Student: Which surface of the target does the binder cover?

Tutor: The target is an acyl-CoA thioesterase from Paracoccaceae, and the site spans a strand, a neighbouring helix and nearby loops. All structures and outcomes here are computed, so experiments could show different binding effects.

Student: The target sequence is: MNDANWPGPDSRPAILTVARPAEAGRGNTVFGGWIMAQFDHAAGRAGRGIAGQCVIRAVQEMQFHAALPVGSDFAVHAREISRGRTSFTLELVGLANPDHAPVLIATARFIMVAIDEQGGPRALVA

The starting design, a 66-residue minibinder, is: SISERIYFFPNKDGRQGKLTIKIEKKGDSVLVKIKLENFPADELEEAMEDVRDFLDDAIERVLRER

Predicted starting complex, target first:
């Protein structure tokens, strides 16, 4: 469902974690590389649920909208928004403090490819 | 594109993996595009850790200019 309210308060994130002090960059904010790693893990978890074994082919667009303070809860939501024969596109959204006045931190689109046991592209089930 | 990096990684199957990162300013935000070639499923996470410092430094530079 393409819903303008996604992710909503009842949506389940693929990743829910805490940004610890070790993840700090300049000041009291989290490195962008750590945020990217959470998106990578979220894409893997969501992708396995959608298509089984898959890989990330490309990060088409990833935008960092706000700094993530150290100590924040951090959730990454992912959903499928389109698919081709072997590939599908995930939309991902990273939110700080999802249970209390959530803040939009980052958004992205990842191109995923379903793969077989030899690592070659595998057709998706229609 | 404000910054671009190309990284090469040897794969376990003897082929060379290629990772291209492009970082651009888009209004008040940072746009990151990543392309992968010849990357097996189990090697992406380690490759991203190797480029972490570049990614963080480039994003910080762009956000500082806001």
């Amino acid at each position: 469902m393409n819903d303008a309210n996604w992710p909503g308060p009842d949506s389940r994130p693929a990743i829910l974690t805490v940004a610890r002090p070790a993840e700090a960059g300049r000041g009291n904010t989290v490195f962008g590389g750590w945020i990217m790693a959470q998106f990578d893990h979220a894409a893997g978890r969501a992708g396995r649920g959608i298509a089984g074994q898959c890989v990330i082919r490309a990060v088409q667009e990833m935008q960092f909208h706000a700094a993530l303070p150290v100590g924040s809860d951090f959730a990454v939501h992912a959903r499928e928004i389109s698919r081709g024969r072997t590939s599908f596109t995930l939309e991902l959204v990273g939110l700080a403090n999802p249970d209390h006045a959530p803040v939009l931190i980052a958004t992205a689109r990842f191109i995923m490819v379903a793969i077989d046991e030899q690592g070659g592209p595998r057709a998706l089930v229609a | 594109s404000i910054s671009e990096r190309i990284y090469f990684f040897p794969n376990k199957d003897g082929r060379q993996g290629k990772l291209t990162i492009k970082i651009e300013k888009k209004g008040d935000s940072v746009l990151v595009k990543i392309k992968l070639e010849n990357f097996p499923a189990d090697e992406l996470e380690e490759a991203m850790e190797d480029v972490r410092d570049f990614l963080d430094d480039a994003i910080e530079r762009v956000l500082r200019e806001r």

It has no reliable docked position, so its contacts are unknown. The first step is p.Lys33Arg, on the binder's third strand. Would you keep it or drop it?

Tutor: Either way; predicted binding hardly shifts, so the start remains the current lead. Arginine retains the positive charge and only grazes target Val59, Gln60 and Glu61.

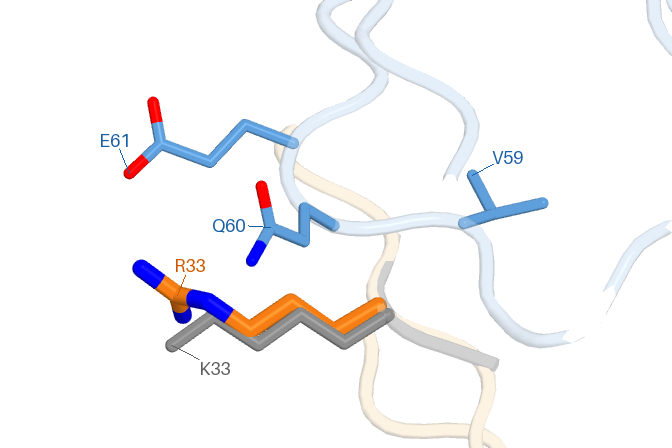
The change p.Lys33Arg beside target Val59, Gln60 and Glu61, with the old side chain gray, the new one orange and the target blue. Each close-up shows one of several predicted models, with close polar atoms joined by dashes; the discussion ignores those that don't recur across predictions.

Student: Can p.Val30Ile + p.Leu31Phe, on that same strand, out-bind the current lead?

Tutor: No, it falls short in the predictions. Both side chains grow, but the binder stays unplaced, leaving no contacts to explain the loss.

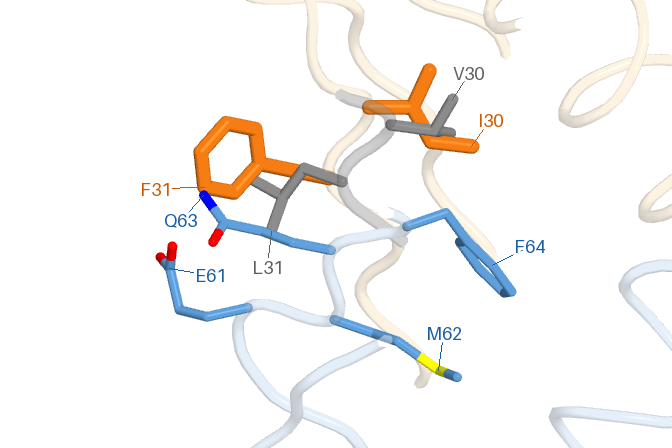
The changes p.Val30Ile + p.Leu31Phe near target Glu61 to Phe64.

Student: Is binding gained or reduced with p.Lys35Leu + p.Glu60Asp, on the third strand and the helix?

Tutor: Neither; modelled binding is about the same. Removing a charge and shortening an acid leave the docking uncertain, and the start stays.

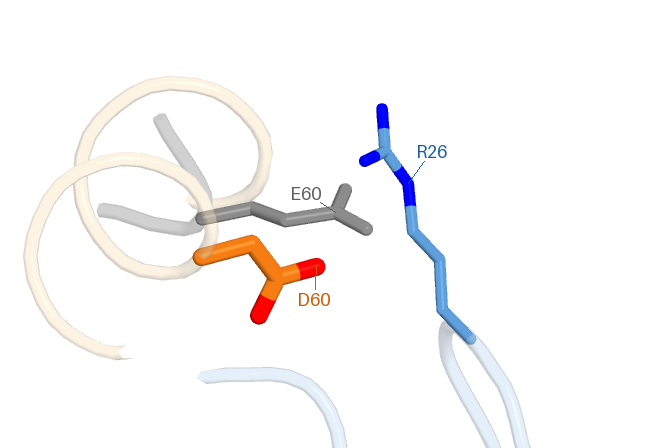
The change p.Glu60Asp near target Arg26.

Student: What does p.Leu31Met + p.Ala41Gly, on strand and helix, do to binding?

Tutor: Nothing, to judge by the predictions. Both residues add flexibility, no dependable pose emerges, and neither is retained.

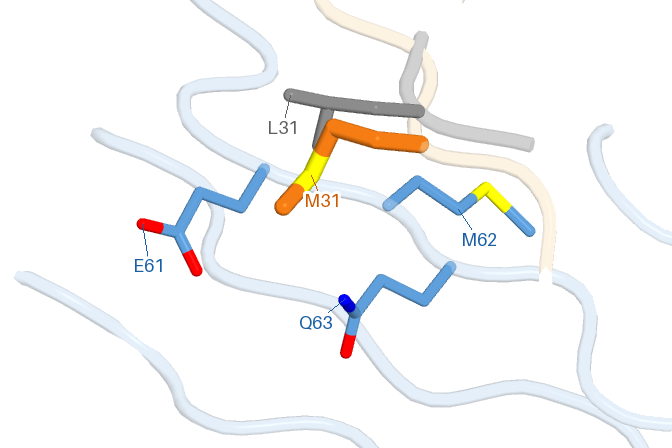
The change p.Leu31Met near target Glu61, Met62 and Gln63.

Student: Would you keep or drop p.Leu31Ala, which trims that strand residue to a methyl group?

Tutor: Drop it; predicted binding suffers. With no settled pose before or after, the reason is unclear.

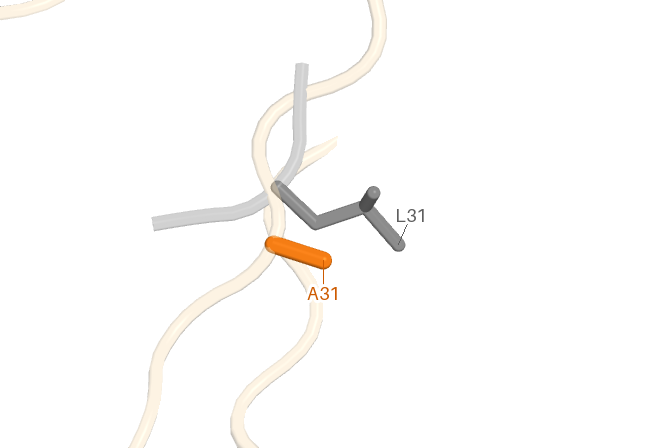
The change p.Leu31Ala, with the old binder laid onto the new pose and no target residue close enough to draw.

Student: Can p.Lys35Thr + p.Asp56Met, removing a charge each from strand and helix, beat the start?

Tutor: No, it is predicted to bind less well. The pose remains uncertain, and neither change can be singled out.

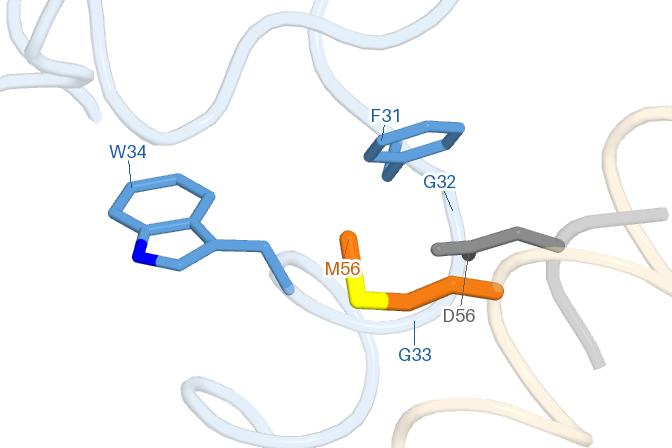
The change p.Asp56Met near target Phe31 to Trp34.

Student: Is binding gained or reduced with p.Lys33Thr + p.Asp56Tyr, which puts an aromatic ring on the helix?

Tutor: Reduced, in the model. Again there is no trustworthy interface to interpret, and the start remains the current lead.

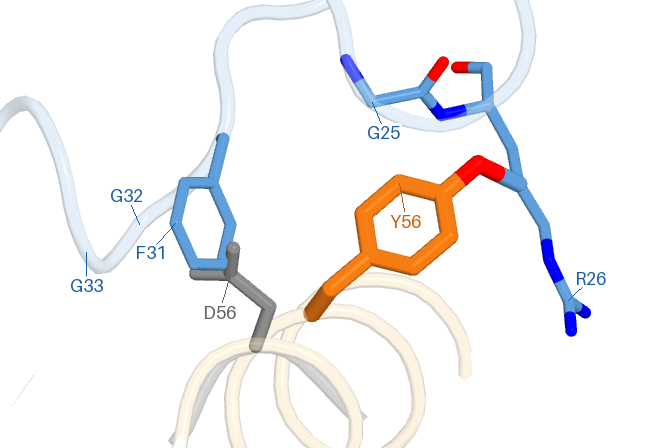
The change p.Asp56Tyr near target Arg26 and Phe31 to Gly33.

Student: Next is p.Lys35Leu + p.Phe39Val + p.Leu44Thr, in strand, loop and helix. What is the effect?

Tutor: Improvement, as predicted, and this becomes the current lead. The binder now docks: its Thr44 rests against target Val55, its Leu35 brushes target Arg57 and Ala58, and its Val39 makes no consistent contact. Smaller residues at 39 and 44 may let it settle, but their effects aren't separated.

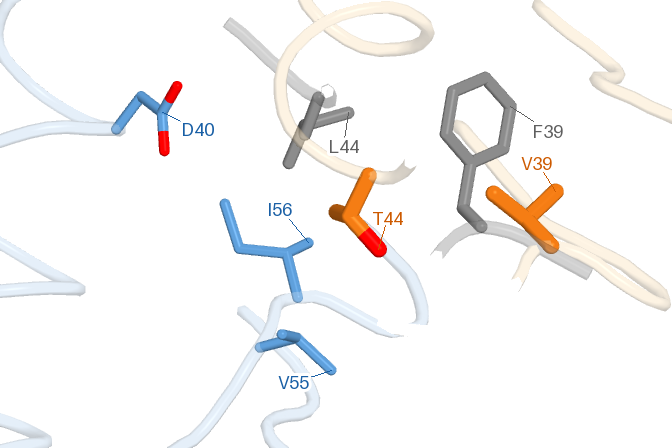
The changes p.Leu44Thr and p.Phe39Val with target Asp40, Val55 and Ile56.

Student: Then p.Leu35Val + p.Thr44Ser shortens the residues meeting target Arg57, Ala58 and Val55. Keep or drop?

Tutor: Drop it; computed binding weakens. The pose becomes unreliable, perhaps because serine lacks threonine's methyl group for packing, though the valine could also be responsible.

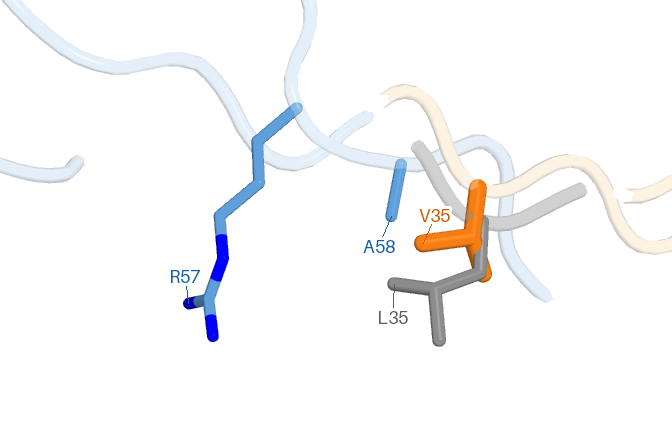
The change p.Leu35Val near target Arg57 and Ala58.

Student: Binder Leu35 skims target Arg57 and Ala58, while Leu55 on the binder's helix lies against target Met36. Can p.Leu35Tyr + p.Leu55Val out-bind the current lead?

Tutor: No, the prediction puts it behind, without a clear docking position. Valine has less reach toward the methionine and suits helices less well, while tyrosine may be too bulky.

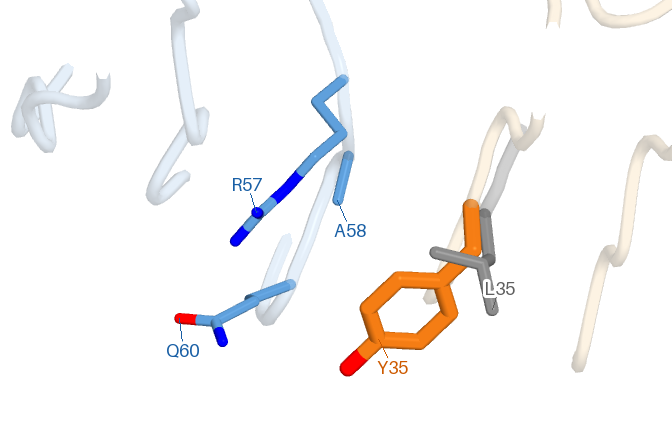
The change p.Leu35Tyr near target Arg57, Ala58 and Gln60.

Student: On the binder's second strand, Lys26 just reaches target Gln63, and binder Leu31 packs against target Glu61 and Gln63. Is binding gained or reduced with p.Lys26Phe + p.Leu31Arg?

Tutor: Neither; the forecast is about level, so the current lead stands. Binder Phe26 finds no lasting partner, and Arg31 covers the same residues as leucine, suggesting that this position is tolerant.

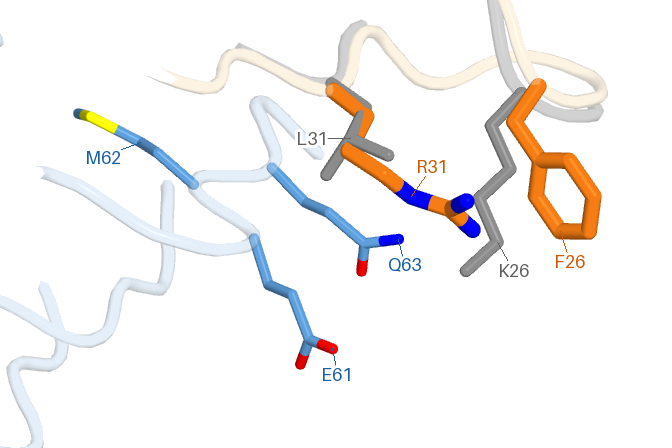
The changes p.Leu31Arg and p.Lys26Phe with target Glu61, Met62 and Gln63.

Student: Binder Lys33 lightly touches target Val59 and Glu61, and binder Ile59, on the helix, meets target Phe64. A verdict on p.Lys33Arg + p.Ile59Val?

Tutor: Improvement, by the model, so both carry forward. Each keeps its partners, and binder Val51 now reaches target Met36. The smaller valine may let the helix sit closer, though this step doesn't isolate it.

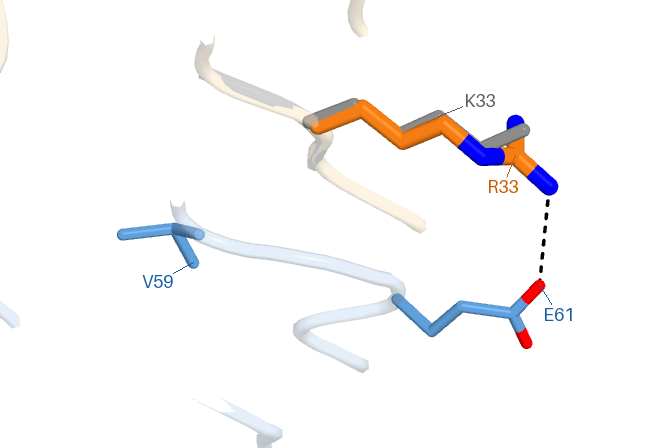
The change p.Lys33Arg with target Val59 and Glu61.

Student: Binder Leu31 leans on target Glu61 and Gln63. Binder Arg52, on the helix, covers target Gly33, Met36 and Ala37 and forms a salt bridge with target Asp40. Would you keep p.Leu31Ala + p.Arg52Glu?

Tutor: Keep it; predicted binding improves, making it the current lead. Binder Glu52 preserves the packing but puts like charge near target Asp40, Ala31 only grazes target Glu61 to Gln63, and binder Ser29 loses its hydrogen bond and packing with target Gln63.

Gains elsewhere may compensate. Target Glu61 acquires a salt bridge from binder Lys26 and packing from Arg33, while binder Ile34 reaches target Met36. Alanine alone lowered predicted binding in the undocked start, so context seems to matter.

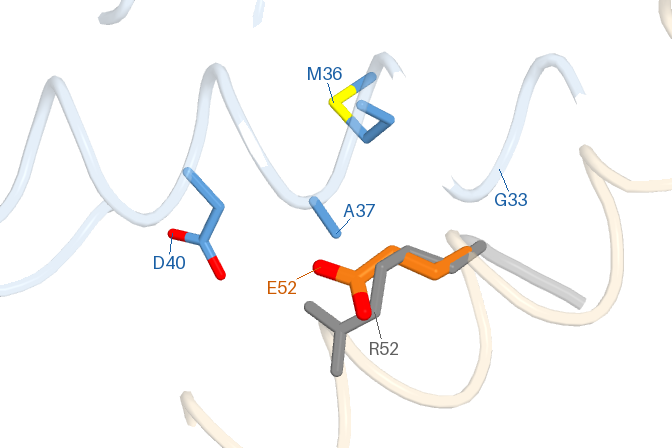
The change p.Arg52Glu with target Gly33, Met36, Ala37 and Asp40.

Student: Can p.Leu55Thr, at the binder leucine resting on target Met36, out-bind the current lead?

Tutor: No, it is expected to bind more weakly. Threonine only skims target Gly32, Gly33 and Met36. Binder Val32 gains contact with that methionine and binder Glu60 hydrogen-bonds to the backbone of target Arg26, but these apparently cannot replace leucine's hydrophobic packing.

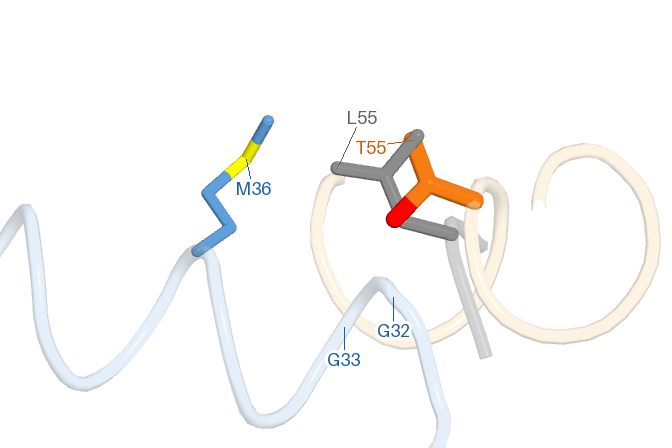
The change p.Leu55Thr with target Gly32, Gly33 and Met36.

Student: Binder Arg33 packs and forms a salt bridge with target Glu61, and binder Ala41 sits against target Ile115 and Gly119. Is binding gained or reduced with p.Arg33Leu + p.Ala41Gly?

Tutor: Greatly reduced in the predictions, with no reliable pose left. Leucine cannot pair with the acid, while glycine gives up a methyl group and may loosen the helix. Either could contribute.

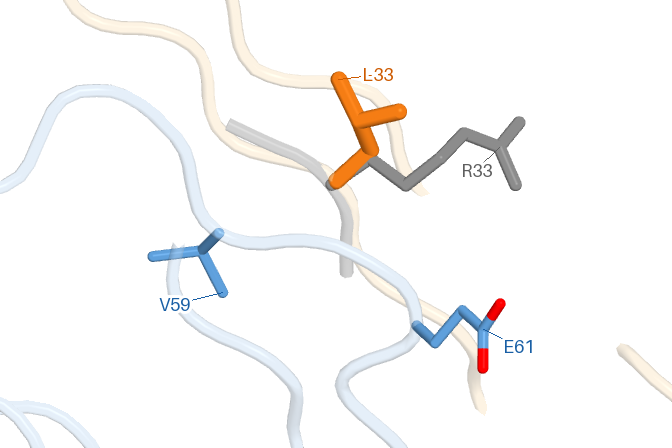
The change p.Arg33Leu near target Val59 and Glu61.

Student: Binder Glu52 lies over target Gly33, Met36 and Ala37, close to Asp40. Binder Asp56 touches target Phe31 and hydrogen-bonds to the backbone of Gly33 and Trp34. A verdict on p.Glu52Phe + p.Asp56Asn?

Tutor: Improvement, computationally, and this is the new current lead. Binder Phe52 packs against all four target residues, and Asn56 preserves aspartate's contacts. Removing the repulsion and laying a ring over small, nonpolar residues plausibly helps, although asparagine may share the credit.

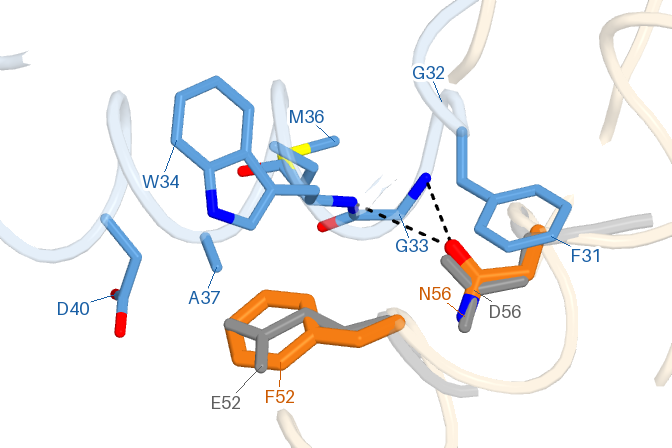
The changes p.Glu52Phe + p.Asp56Asn with target Phe31 to Trp34, Met36, Ala37 and Asp40.

Student: Binder Ala31 makes only glancing contact with target Glu61, Met62 and Gln63. Keep or drop p.Ala31Ser?

Tutor: Either way; modelled binding is essentially unchanged, so alanine stays. Serine hydrogen-bonds to target Glu61, but that may merely replace bonds to water.

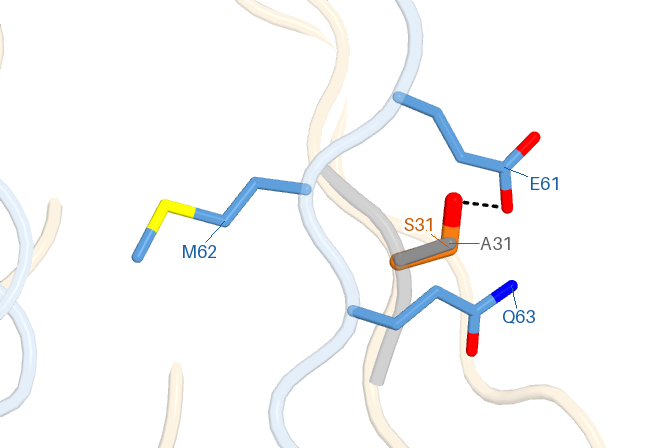
The change p.Ala31Ser with target Glu61, Met62 and Gln63.

Student: Binder Leu63, near the helix's end, has no persistent target contact. Can p.Leu63Arg out-bind the current lead?

Tutor: Yes, the predictions say it can, and it carries forward. Arginine hydrogen-bonds to the backbone of target Phe64 and packs against Ala66, probably thanks to its reach and polar tip. Binder Val59 also gains contact with target Gly32, and binder Glu60 with target Thr29.

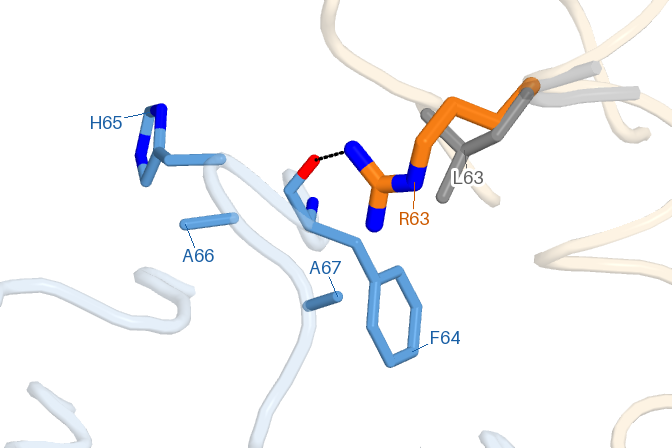
The change p.Leu63Arg with target Phe64 to Ala67.

Student: Binder Ile34 packs against target Met36 and Val59 and pairs backbones with the latter. Binder Asn56 touches target Phe31 and bonds to the backbone of Gly33 and Trp34. Is binding gained or reduced with p.Ile34Asp + p.Asn56Leu?

Tutor: Sharply reduced, by prediction; the docking becomes uncertain and both changes are discarded. Aspartate would put a charge in a hydrophobic patch, and leucine's side chain cannot hydrogen-bond, so both are plausible causes.

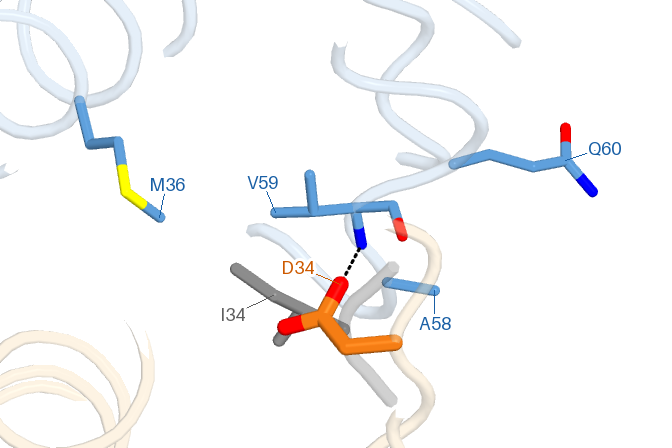
The change p.Ile34Asp near target Met36, Ala58, Val59 and Gln60.

Student: Which design comes out best overall?

Tutor: The one from the p.Leu63Arg step, with a confidently modelled interface and far better predicted binding than the start. It carries p.Leu31Ala + p.Lys33Arg + p.Lys35Leu + p.Phe39Val + p.Leu44Thr + p.Arg52Phe + p.Asp56Asn + p.Ile59Val + p.Leu63Arg.

Its sequence is: SISERIYFFPNKDGRQGKLTIKIEKKGDSVAVRILLENVPADETEEAMEDVFDFLNDAVERVRRER

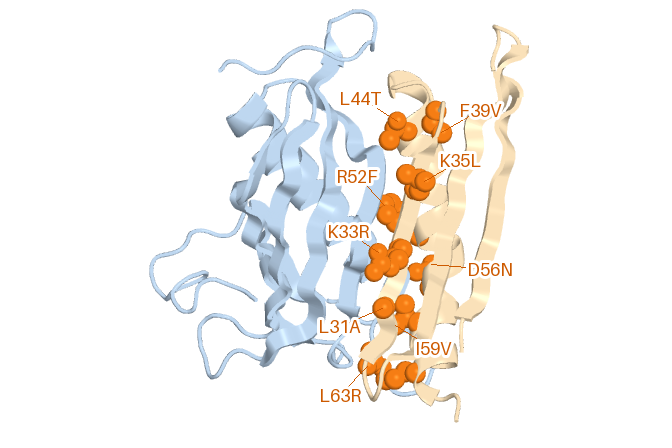
The final complex, with the target pale blue, the binder pale orange and side chains that differ from the start as orange spheres.

Student: So what does this target want from a binder?

Tutor: The predictions favor a paired strand with a helix packed alongside. Binder Val30, Val32, Ile34 and Leu36 make backbone hydrogen bonds to target Phe64, Met62, Val59 and Arg57, respectively. Target Met36 is best met by hydrophobic side chains, here binder Ile34, Val51, Phe52 and Leu55, and target Glu61 by positive ones, binder Lys26 and Arg33.

Along the binder's helix, they favor compact Ala41, Thr44 and Val59 for packing, a small hydrogen-bonding residue at 56, and arginine at 63 to reach the target backbone. Binder position 31 appears fairly tolerant once docked.

The predictions argue against shrinking binder Leu55 to a polar residue. With less certainty, because these changes came in pairs, they also disfavor charge at binder position 34, an acid facing target Asp40, loss of the positive charge at binder 33, and hydrophobic replacements at binder 56.